Client: The target is a tail fiber assembly protein from Serratia, possibly just one domain: MIMKNLKNLKQYTPNEPALGTTVAYLRDEGGNDWYESQKDFSADTVKVAYDADGIIWAVARDVSMLWPINLSVAEVSEKSAPRKLSDTGTWVFNDEKIIPRTYTKEEYKAQAQAQKELLLDEANKKPRLGKLN

The starting binder is a nanobody: QVQLQESGGGVVGPGGSLRLACAFSGRTDEINLLAWFRQTPGEERDFVAAIFRSGGGKSYGDFVEGRFTITRDNAKNTVNLQMNFLKPEDTADYYCAAQTRRDGGLYFSYWGQGTQVTVSS

Co-folded model of the target and the binder:
């Protein structure tokens, strides 16, 4: 069985939009449409959407549950999928395998700083915000 | 069903900042993905940013170049787009969109009415 791995899905405009004009269409590096390519995934596999560093941000058994903009999508057998697999950024797709993500000290520090900046950003209200509530 | 309302648009000079907010209500537990798109008259809709249901997974359009940050605020039922270092080419109507579990991941079924961002030279 050939396991599907679509690389780097990006938004595009098809010449003949098969699902209508209200759909945002994606295609992989080879020019394969995302919605047409869904047929090539096995029903019995686990699908993961992963970024350029391999970090998994979406997981589904039904490939149509994914909208993988700027991500790649791969499938693995059910028995190859870790029992605790999640879409929380703690797993990596690497060489057809799903393994736990490891963090460097620098990555740990950056995560803490990003959370602090998000809290500070909310505290620094913009004059153009409408009334809240 | 899910309702979306954008706010925070306005007029700003080049290099300026704006913070857009998208308030969502209704069956919000069904939301899988929240996104921002933008559009100028006569052009196709451009993907700006998305935040996945976990809150940790984010994606940005290539033109963003690190200038925008999408966040989700569960306490306020909002998704925010912090836009820094704005350029005239960022001028557009900005739309919030939601994909829910009922949609099966195929497309965004719910859209706000848009908020105009104008970056004037």
């Amino acid at each position: 069985m050939i396991m599907k791995n679509l690389k780097n899905l990006k938004q595009y405009t098809p010449n003949e939009p098969a699902l209508g004009t209200t759909v945002a269409y994606l295609r992989d590096e080879g020019g394969n449409d995302w919605y047409e390519s869904q047929k090539d995934f096995s029903a019995d596999t686990v699908k993961v959407a992963y970024d350029a560093d391999g970090i998994i941000w979406a997981v589904a058994r039904d490939v149509s549950m994914l909208w993988p903009i700027n991500l790649s999508v791969a499938e693995v057998s059910e028995k190859s999928a870790p029992r605790k697999l999640s879409d929380t950024g703690t797993w990596v797709f690497n060489d057809e395998k799903i393994i736990p993500r490891t963090y460097t000290k620098e990555e740990y520090k950056a995560q803490a700083q990003a959370q602090k900046e998000l809290l500070l950003d909310e505290a620094n209200k913009k004059p153009r915000l409408g009334k809240l509530n | 069903q899910v309702q979306l309302q954008e706010s925070g648009g306005g007029v700003v000079g080049p290099g300026g900042s704006l913070r857009l907010a998208c308030a969502f209500s209704g069956r919000t537990d069904e939301i899988n993905l929240l996104a921002w798109f933008r559009q100028t008259p006569g052009e196709e809709r451009d993907f700006v940013a998305a935040i996945f249901r976990s809150g940790g997974g984010k994606s940005y359009g290539d033109f963003v170049e690190g200038r925008f940050t999408i966040t989700r605020d569960n306490a306020k039922n909002t998704v925010n787009l912090q836009m820094n270092f704005l350029k005239p080419e960022d001028t557009a109507d900005y739309y919030c969109a939601a994909q829910t579990r009922r949609d099966g991941g195929l497309y965004f079924s719910y859209w706000g009415q848009g908020t105009q961002v104008t970056v004037s030279s």

What does the site look like?

Consultant: It is mostly loop, including the target's T22 to A24 and L66 to L71, with Y35, S64 and M65 in helices and W57 in a strand. Numbering is sequential along each chain, with no antibody scheme. Every structure and binding effect here is computed from a prediction of the interface, not measured. The starting nanobody has no reliable placement on the target.

Client: In which direction does N32D/L33Y/G57R/L106D push predicted binding?

Consultant: Downward. These swaps add charge to all three CDR loops, but neither version docks convincingly, so contacts offer no explanation.

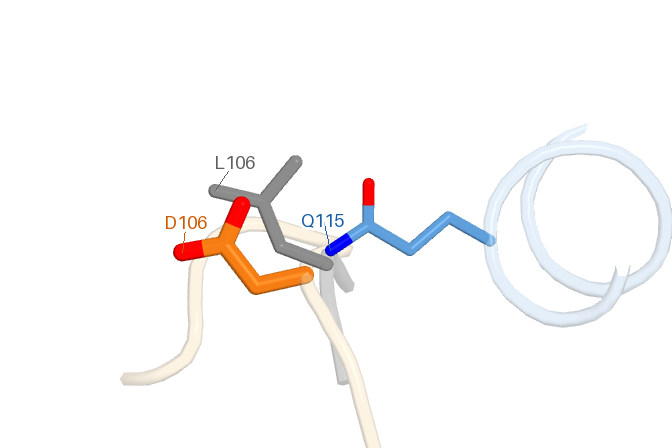
L106D near target Q115, with the old binder overlaid on the new pose; close-ups show old side chains gray, new ones orange and target residues blue. Dashes in these pictures mark polar contacts in a single prediction; some don't hold up in repeat predictions, and the text doesn't count them.

Client: Does G56K/G105I/Y107N retain, exceed or fall short of the running best?

Consultant: It falls short in the prediction. Two glycines, in CDR2 and CDR3, gain side chains and CDR3 loses a ring. Again there is no dependable pose to interpret.

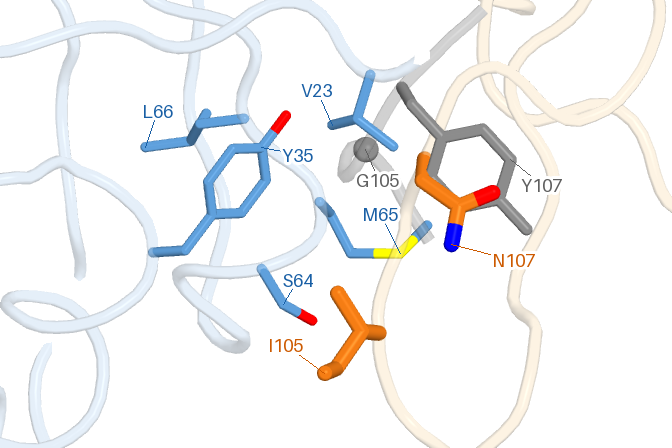
Y107N and G105I with target V23, Y35 and S64 to L66.

Client: With N32S/Q99Y, would binding suffer?

Consultant: No, it is predicted to improve greatly, and this becomes the running best. A defined pose appears. In CDR1, S32 hydrogen-bonds to the backbone of target M65. In CDR3, Y99 bonds to the target backbone at S64 and L66 and rests against M65, L66 and W67. Tyrosine plausibly suits this patch by pairing a broad ring with a hydroxyl.

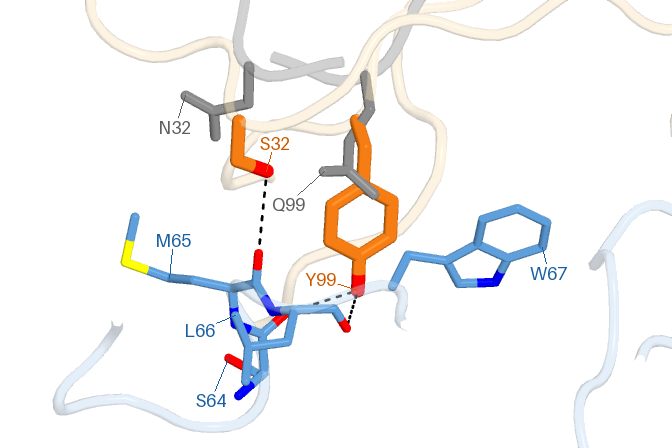
Q99Y and N32S with target S64 to W67.

Client: Rate S32N/K58T/Y107F: helps, hurts or neutral?

Consultant: It helps predicted binding and is carried forward. Y107 in CDR3 has no lasting contact, whereas F107 lies against target L66 and W67, its backbone bonding to Y35 and the backbone of A24. A purely hydrophobic ring may settle there more easily, though the swaps share the credit. Restoring N32 gives up the M65 bond, so serine there is dispensable. T58 in CDR2 newly grazes target W57, and framework F37 leaves target A24.

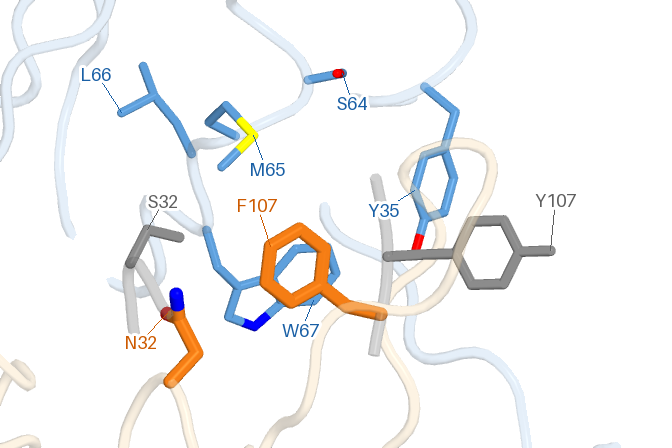
Y107F and S32N with target Y35 and S64 to W67.

Client: How does S54Y/T58S/G105S/F107I affect the bound state?

Consultant: The modelled complex is strongly destabilised, with no trustworthy pose left. S54 and T58 in CDR2 and G105 in CDR3 only brush the target, so I suspect the loss of the well-connected F107, although added bulk at 54 or 105 could also interfere.

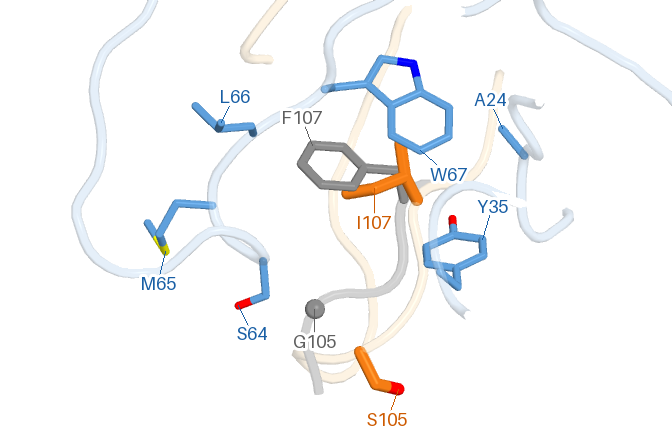
F107I and G105S overlaid on the earlier pose, with target A24, Y35 and S64 to W67.

Client: Is binding better after L106I/F107L/F108Y/Y110L, or not?

Consultant: Not; it is predicted to be much worse. Within CDR3, 106 still meets target V23 and Y35, 108 still meets T22 and V23, and 110 stays unengaged. L107 keeps the backbone bonds but loses target L66. Binder Y99 also loses target W67, which binder F52 picks up. Leucine may fill the space less well than a ring.

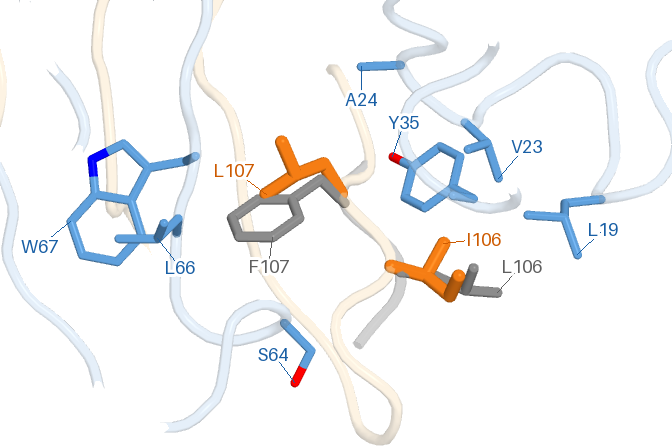
F107L and L106I with target V23, A24, Y35, L66 and W67.

Client: Which way does Y99S/R101V move binding?

Consultant: Sharply downward in the prediction, and the pose becomes uncertain. In the running best, Y99 hydrogen-bonds to target Q11 and covers A24, W67 and I69. R101, also in CDR3, bonds to target S64 and leans on M65. The shorter replacements probably cannot reach those partners.

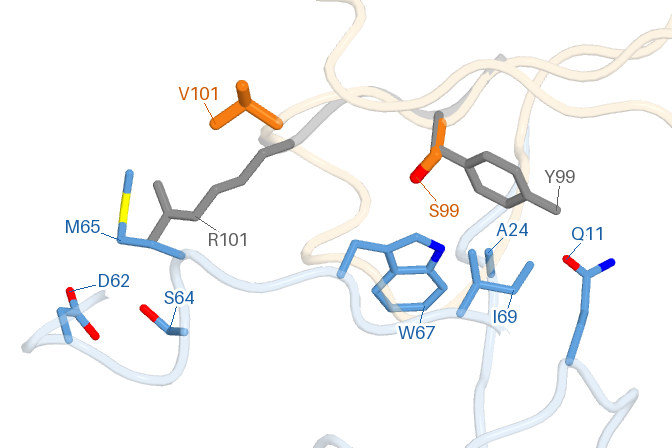
Y99S and R101V overlaid on the earlier pose, with target Q11, S64, M65, W67 and I69.

Client: Does G55V/F107A match the running best, beat it or fall short?

Consultant: It is predicted to fall far short. Position 55 in CDR2 stays off the target either way. A107 touches only target Y35, losing both the backbone bonds and the packing against L66 and W67. The pose shifts, bringing framework F37 onto target A24 and W67, and framework R45 to Q11. The ring seems to help hold the loop in register.

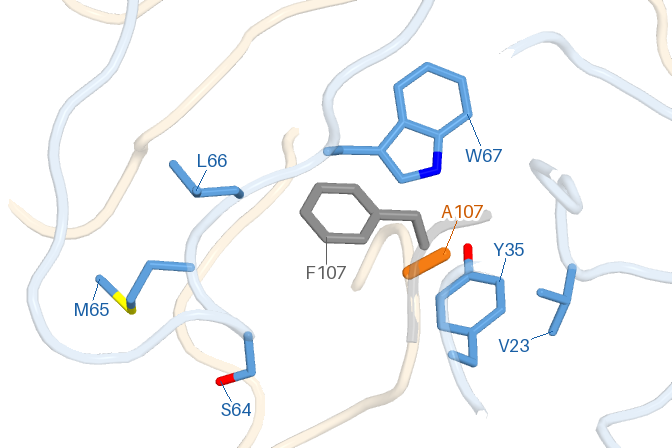
F107A with target V23, Y35 and S64 to W67.

Client: Would Y99P/L106Y/F108V cost any binding?

Consultant: Yes, predicted binding suffers. P99 keeps target W67 but loses A24, I69 and the Q11 bond, which proline has no hydroxyl to make. That looks like the main cost, since Y106 adds target L19 to its contacts and V108 still meets T22 and V23.

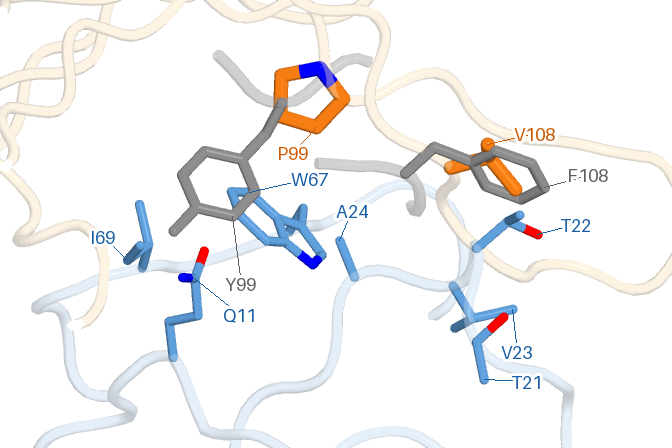
F108V and Y99P with target Q11, T22 to A24, W67 and I69.

Client: Is F107G/F108L helpful, harmful or neutral?

Consultant: Harmful, by the prediction. With no side chain, G107 only skims target Y35 and W67, and its backbone bonds disappear. L108 moves from target T22 and V23 to W67, perhaps partly filling the vacancy. Framework F37, R45 and F47 gain contacts at target A24 or Q11, apparently without making up the loss.

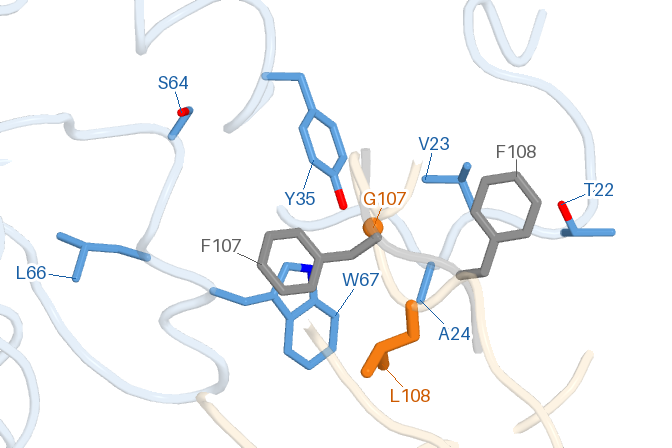
F107G and F108L with target T22 to A24, Y35, L66 and W67.

Client: What does Y99Q/F107Q do to the bound state?

Consultant: The computed complex is greatly destabilised and has no credible placement. Both rings that meet target W67 become flexible, polar glutamines, which are probably poor partners for a hydrophobic patch.

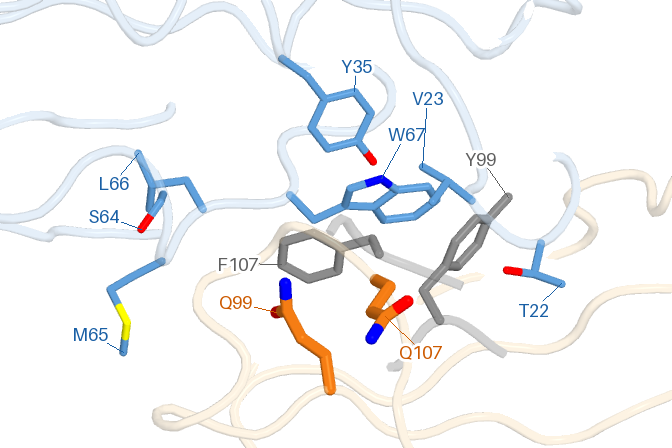
F107Q and Y99Q with target V23, Y35 and S64 to W67.

Client: Is binding any better with S59N/S109N/Y110F?

Consultant: Not better; it is predicted to be about the same, so the running best stays. Both serines touch the target only lightly. N59 in CDR2 settles against target L71, while N109 in CDR3 bonds to Q11, pairs backbones with T22 and meets A24. Position 110 remains unengaged. The added contacts do not explain why nothing is gained.

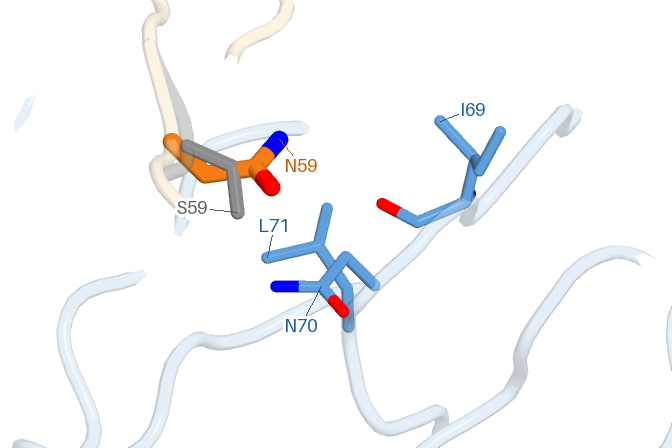
S59N with target I69 to L71, the old binder overlaid on the new pose.

Client: Where does F52S/F107L/S109D/Y110M send binding?

Consultant: Steeply downward in the prediction, leaving no reliable pose. F52 in CDR2 lies against target W57 and L71, so this variant strips rings from two separate hydrophobic patches. That seems a likely cause, though the new charge at 109 may contribute.

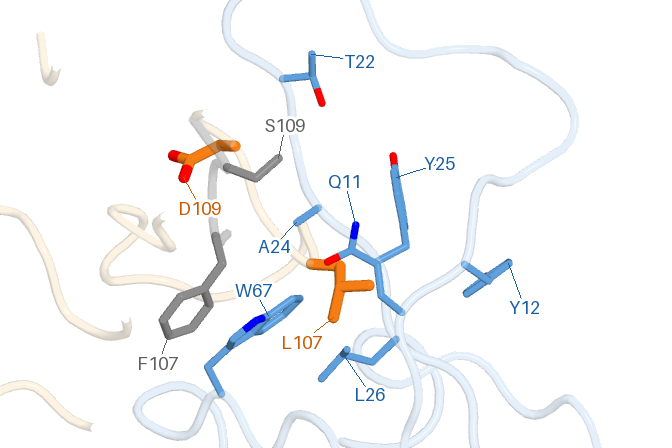
F107L and S109D overlaid on the earlier pose, with target Q11, T22, A24 and W67.

Client: How does L33Q/R53L/F108T/S109M compare with the running best?

Consultant: It exceeds it in predicted binding and takes its place. In CDR1, L33 rests on target I69, whereas Q33 hydrogen-bonds to the backbone of W67, something leucine's side chain cannot do. M109 sits against target A24, which serine only brushes. T108 keeps target T22 and V23 without a ring, and 53 in CDR2 stays out of contact. Binder S59 also settles on target L71, and framework D62 forms a salt bridge with target K10. No single swap can be credited.

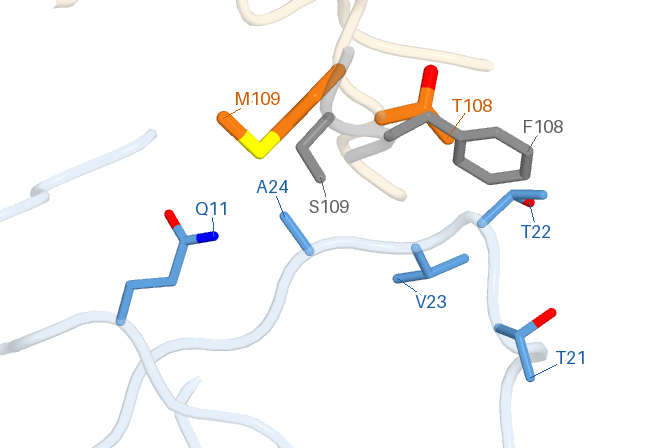
F108T and S109M with target Q11 and T21 to A24.

Client: If G57F/G105F/F107W/M109N were made, would binding suffer?

Consultant: Yes, heavily, according to the prediction. Replacing the glycines adds packing: F57 in CDR2 against target W57 and L71, and F105 against Y35. But W107 moves to target M65, abandoning L66, W67 and the backbone bonds, and N109 loosens on A24. Binder Q33 gains packing on target W67, while F47, F52 and S59 lose contacts with N70, W57 and I69 respectively. The extra bulk may crowd the interface.

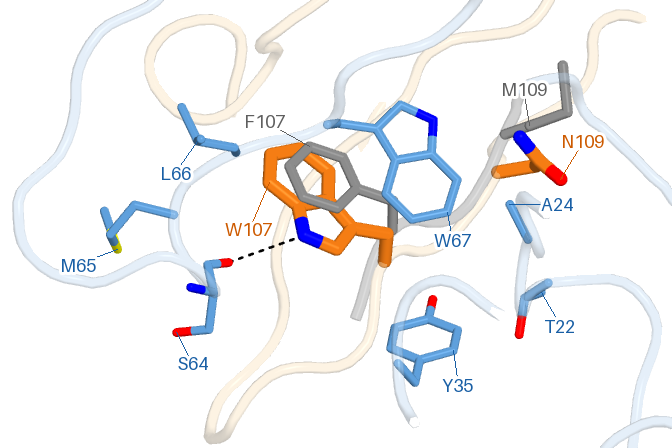
F107W and M109N with target T22, A24, Y35 and S64 to W67.

Client: How do you rate N32D/L106M/F107Y?

Consultant: It hurts predicted binding badly, and no convincing pose remains. It puts a charge at 32, which skims target M65 and W67, replaces the leucine lying on V23 and Y35, and restores the hydroxyl at 107. Their effects cannot be separated.

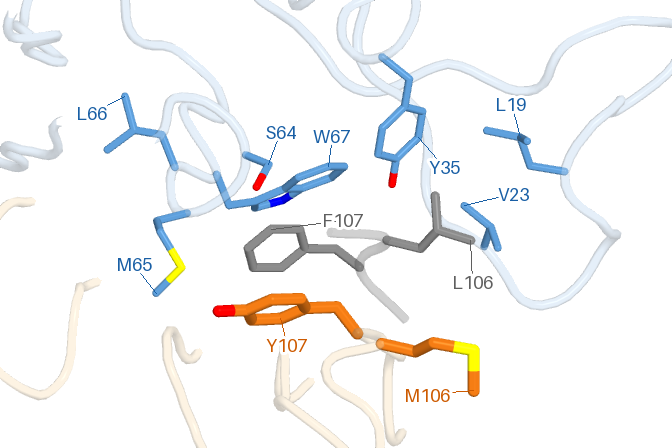
F107Y and L106M overlaid on the earlier pose, with target V23, Y35, L66 and W67.

Client: How would you characterise the impact of F52V/L106V/F107Y on the bound state?

Consultant: It is destabilised in the prediction. Y107 keeps the backbone bonds and target W67, so tyrosine can fit, but it loses L66. V106 trades target Y35 for L19. V52 no longer reaches target W57, A58 or L71, probably being too short, and binder S54 loses its bond to target D87. New contacts from binder Q33 to target W67 and from M109 to T22 appear not to compensate.

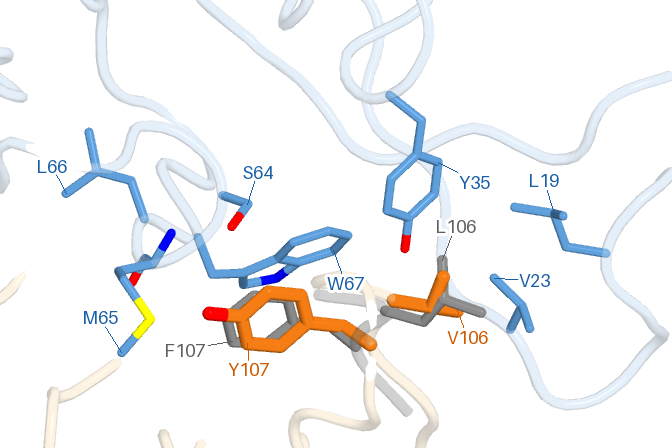
F107Y and L106V with target L19, V23, Y35, L66 and W67.

Client: Which design is best overall?

Consultant: The one carrying L33Q/R53L/K58T/Q99Y/Y107F/F108T/S109M. It has a confidently modelled interface and is predicted to bind far better than the start: QVQLQESGGGVVGPGGSLRLACAFSGRTDEINQLAWFRQTPGEERDFVAAIFLSGGGTSYGDFVEGRFTITRDNAKNTVNLQMNFLKPEDTADYYCAAYTRRDGGLFTMYWGQGTQVTVSS

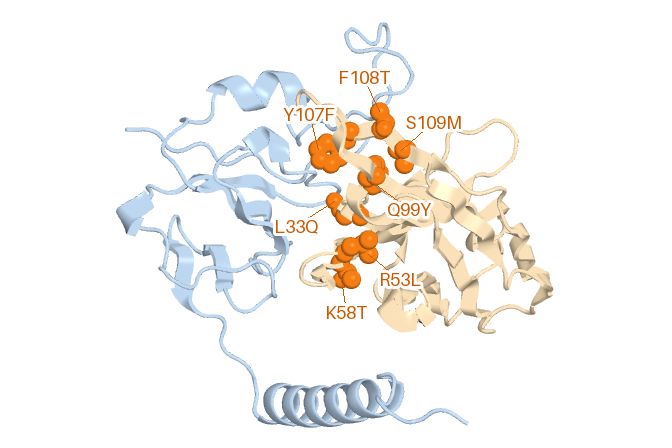
The final complex, target pale blue and binder pale orange, with side chains that differ from the start as orange spheres.

Client: So what does this target want from a binder?

Consultant: The predictions favor two CDR3 rings around target W67: tyrosine at 99, which also bonds to Q11, and phenylalanine at 107, which covers L66 while its backbone bonds to A24 and Y35. Every variant replacing either ring fares worse, though always alongside other swaps.

Around them, the favored design has leucine at 106 against target V23 and Y35, arginine at 101 bonding to S64, glutamine at 33 for the W67 backbone, and methionine at 109 on A24. Position 108 needs no ring; threonine serves. Binder F52 covers a second hydrophobic patch at target W57 and L71, with S54 and S59 supplying hydrogen bonds nearby. From the framework, F37 and F47 add packing and D62 pairs with target K10.

The predictions argue against shrinking 52, 99 or 107, making 107 polar or larger, and crowding the glycines at 57 and 105. Extra contacts elsewhere do not appear to repay disturbing the rings at W67.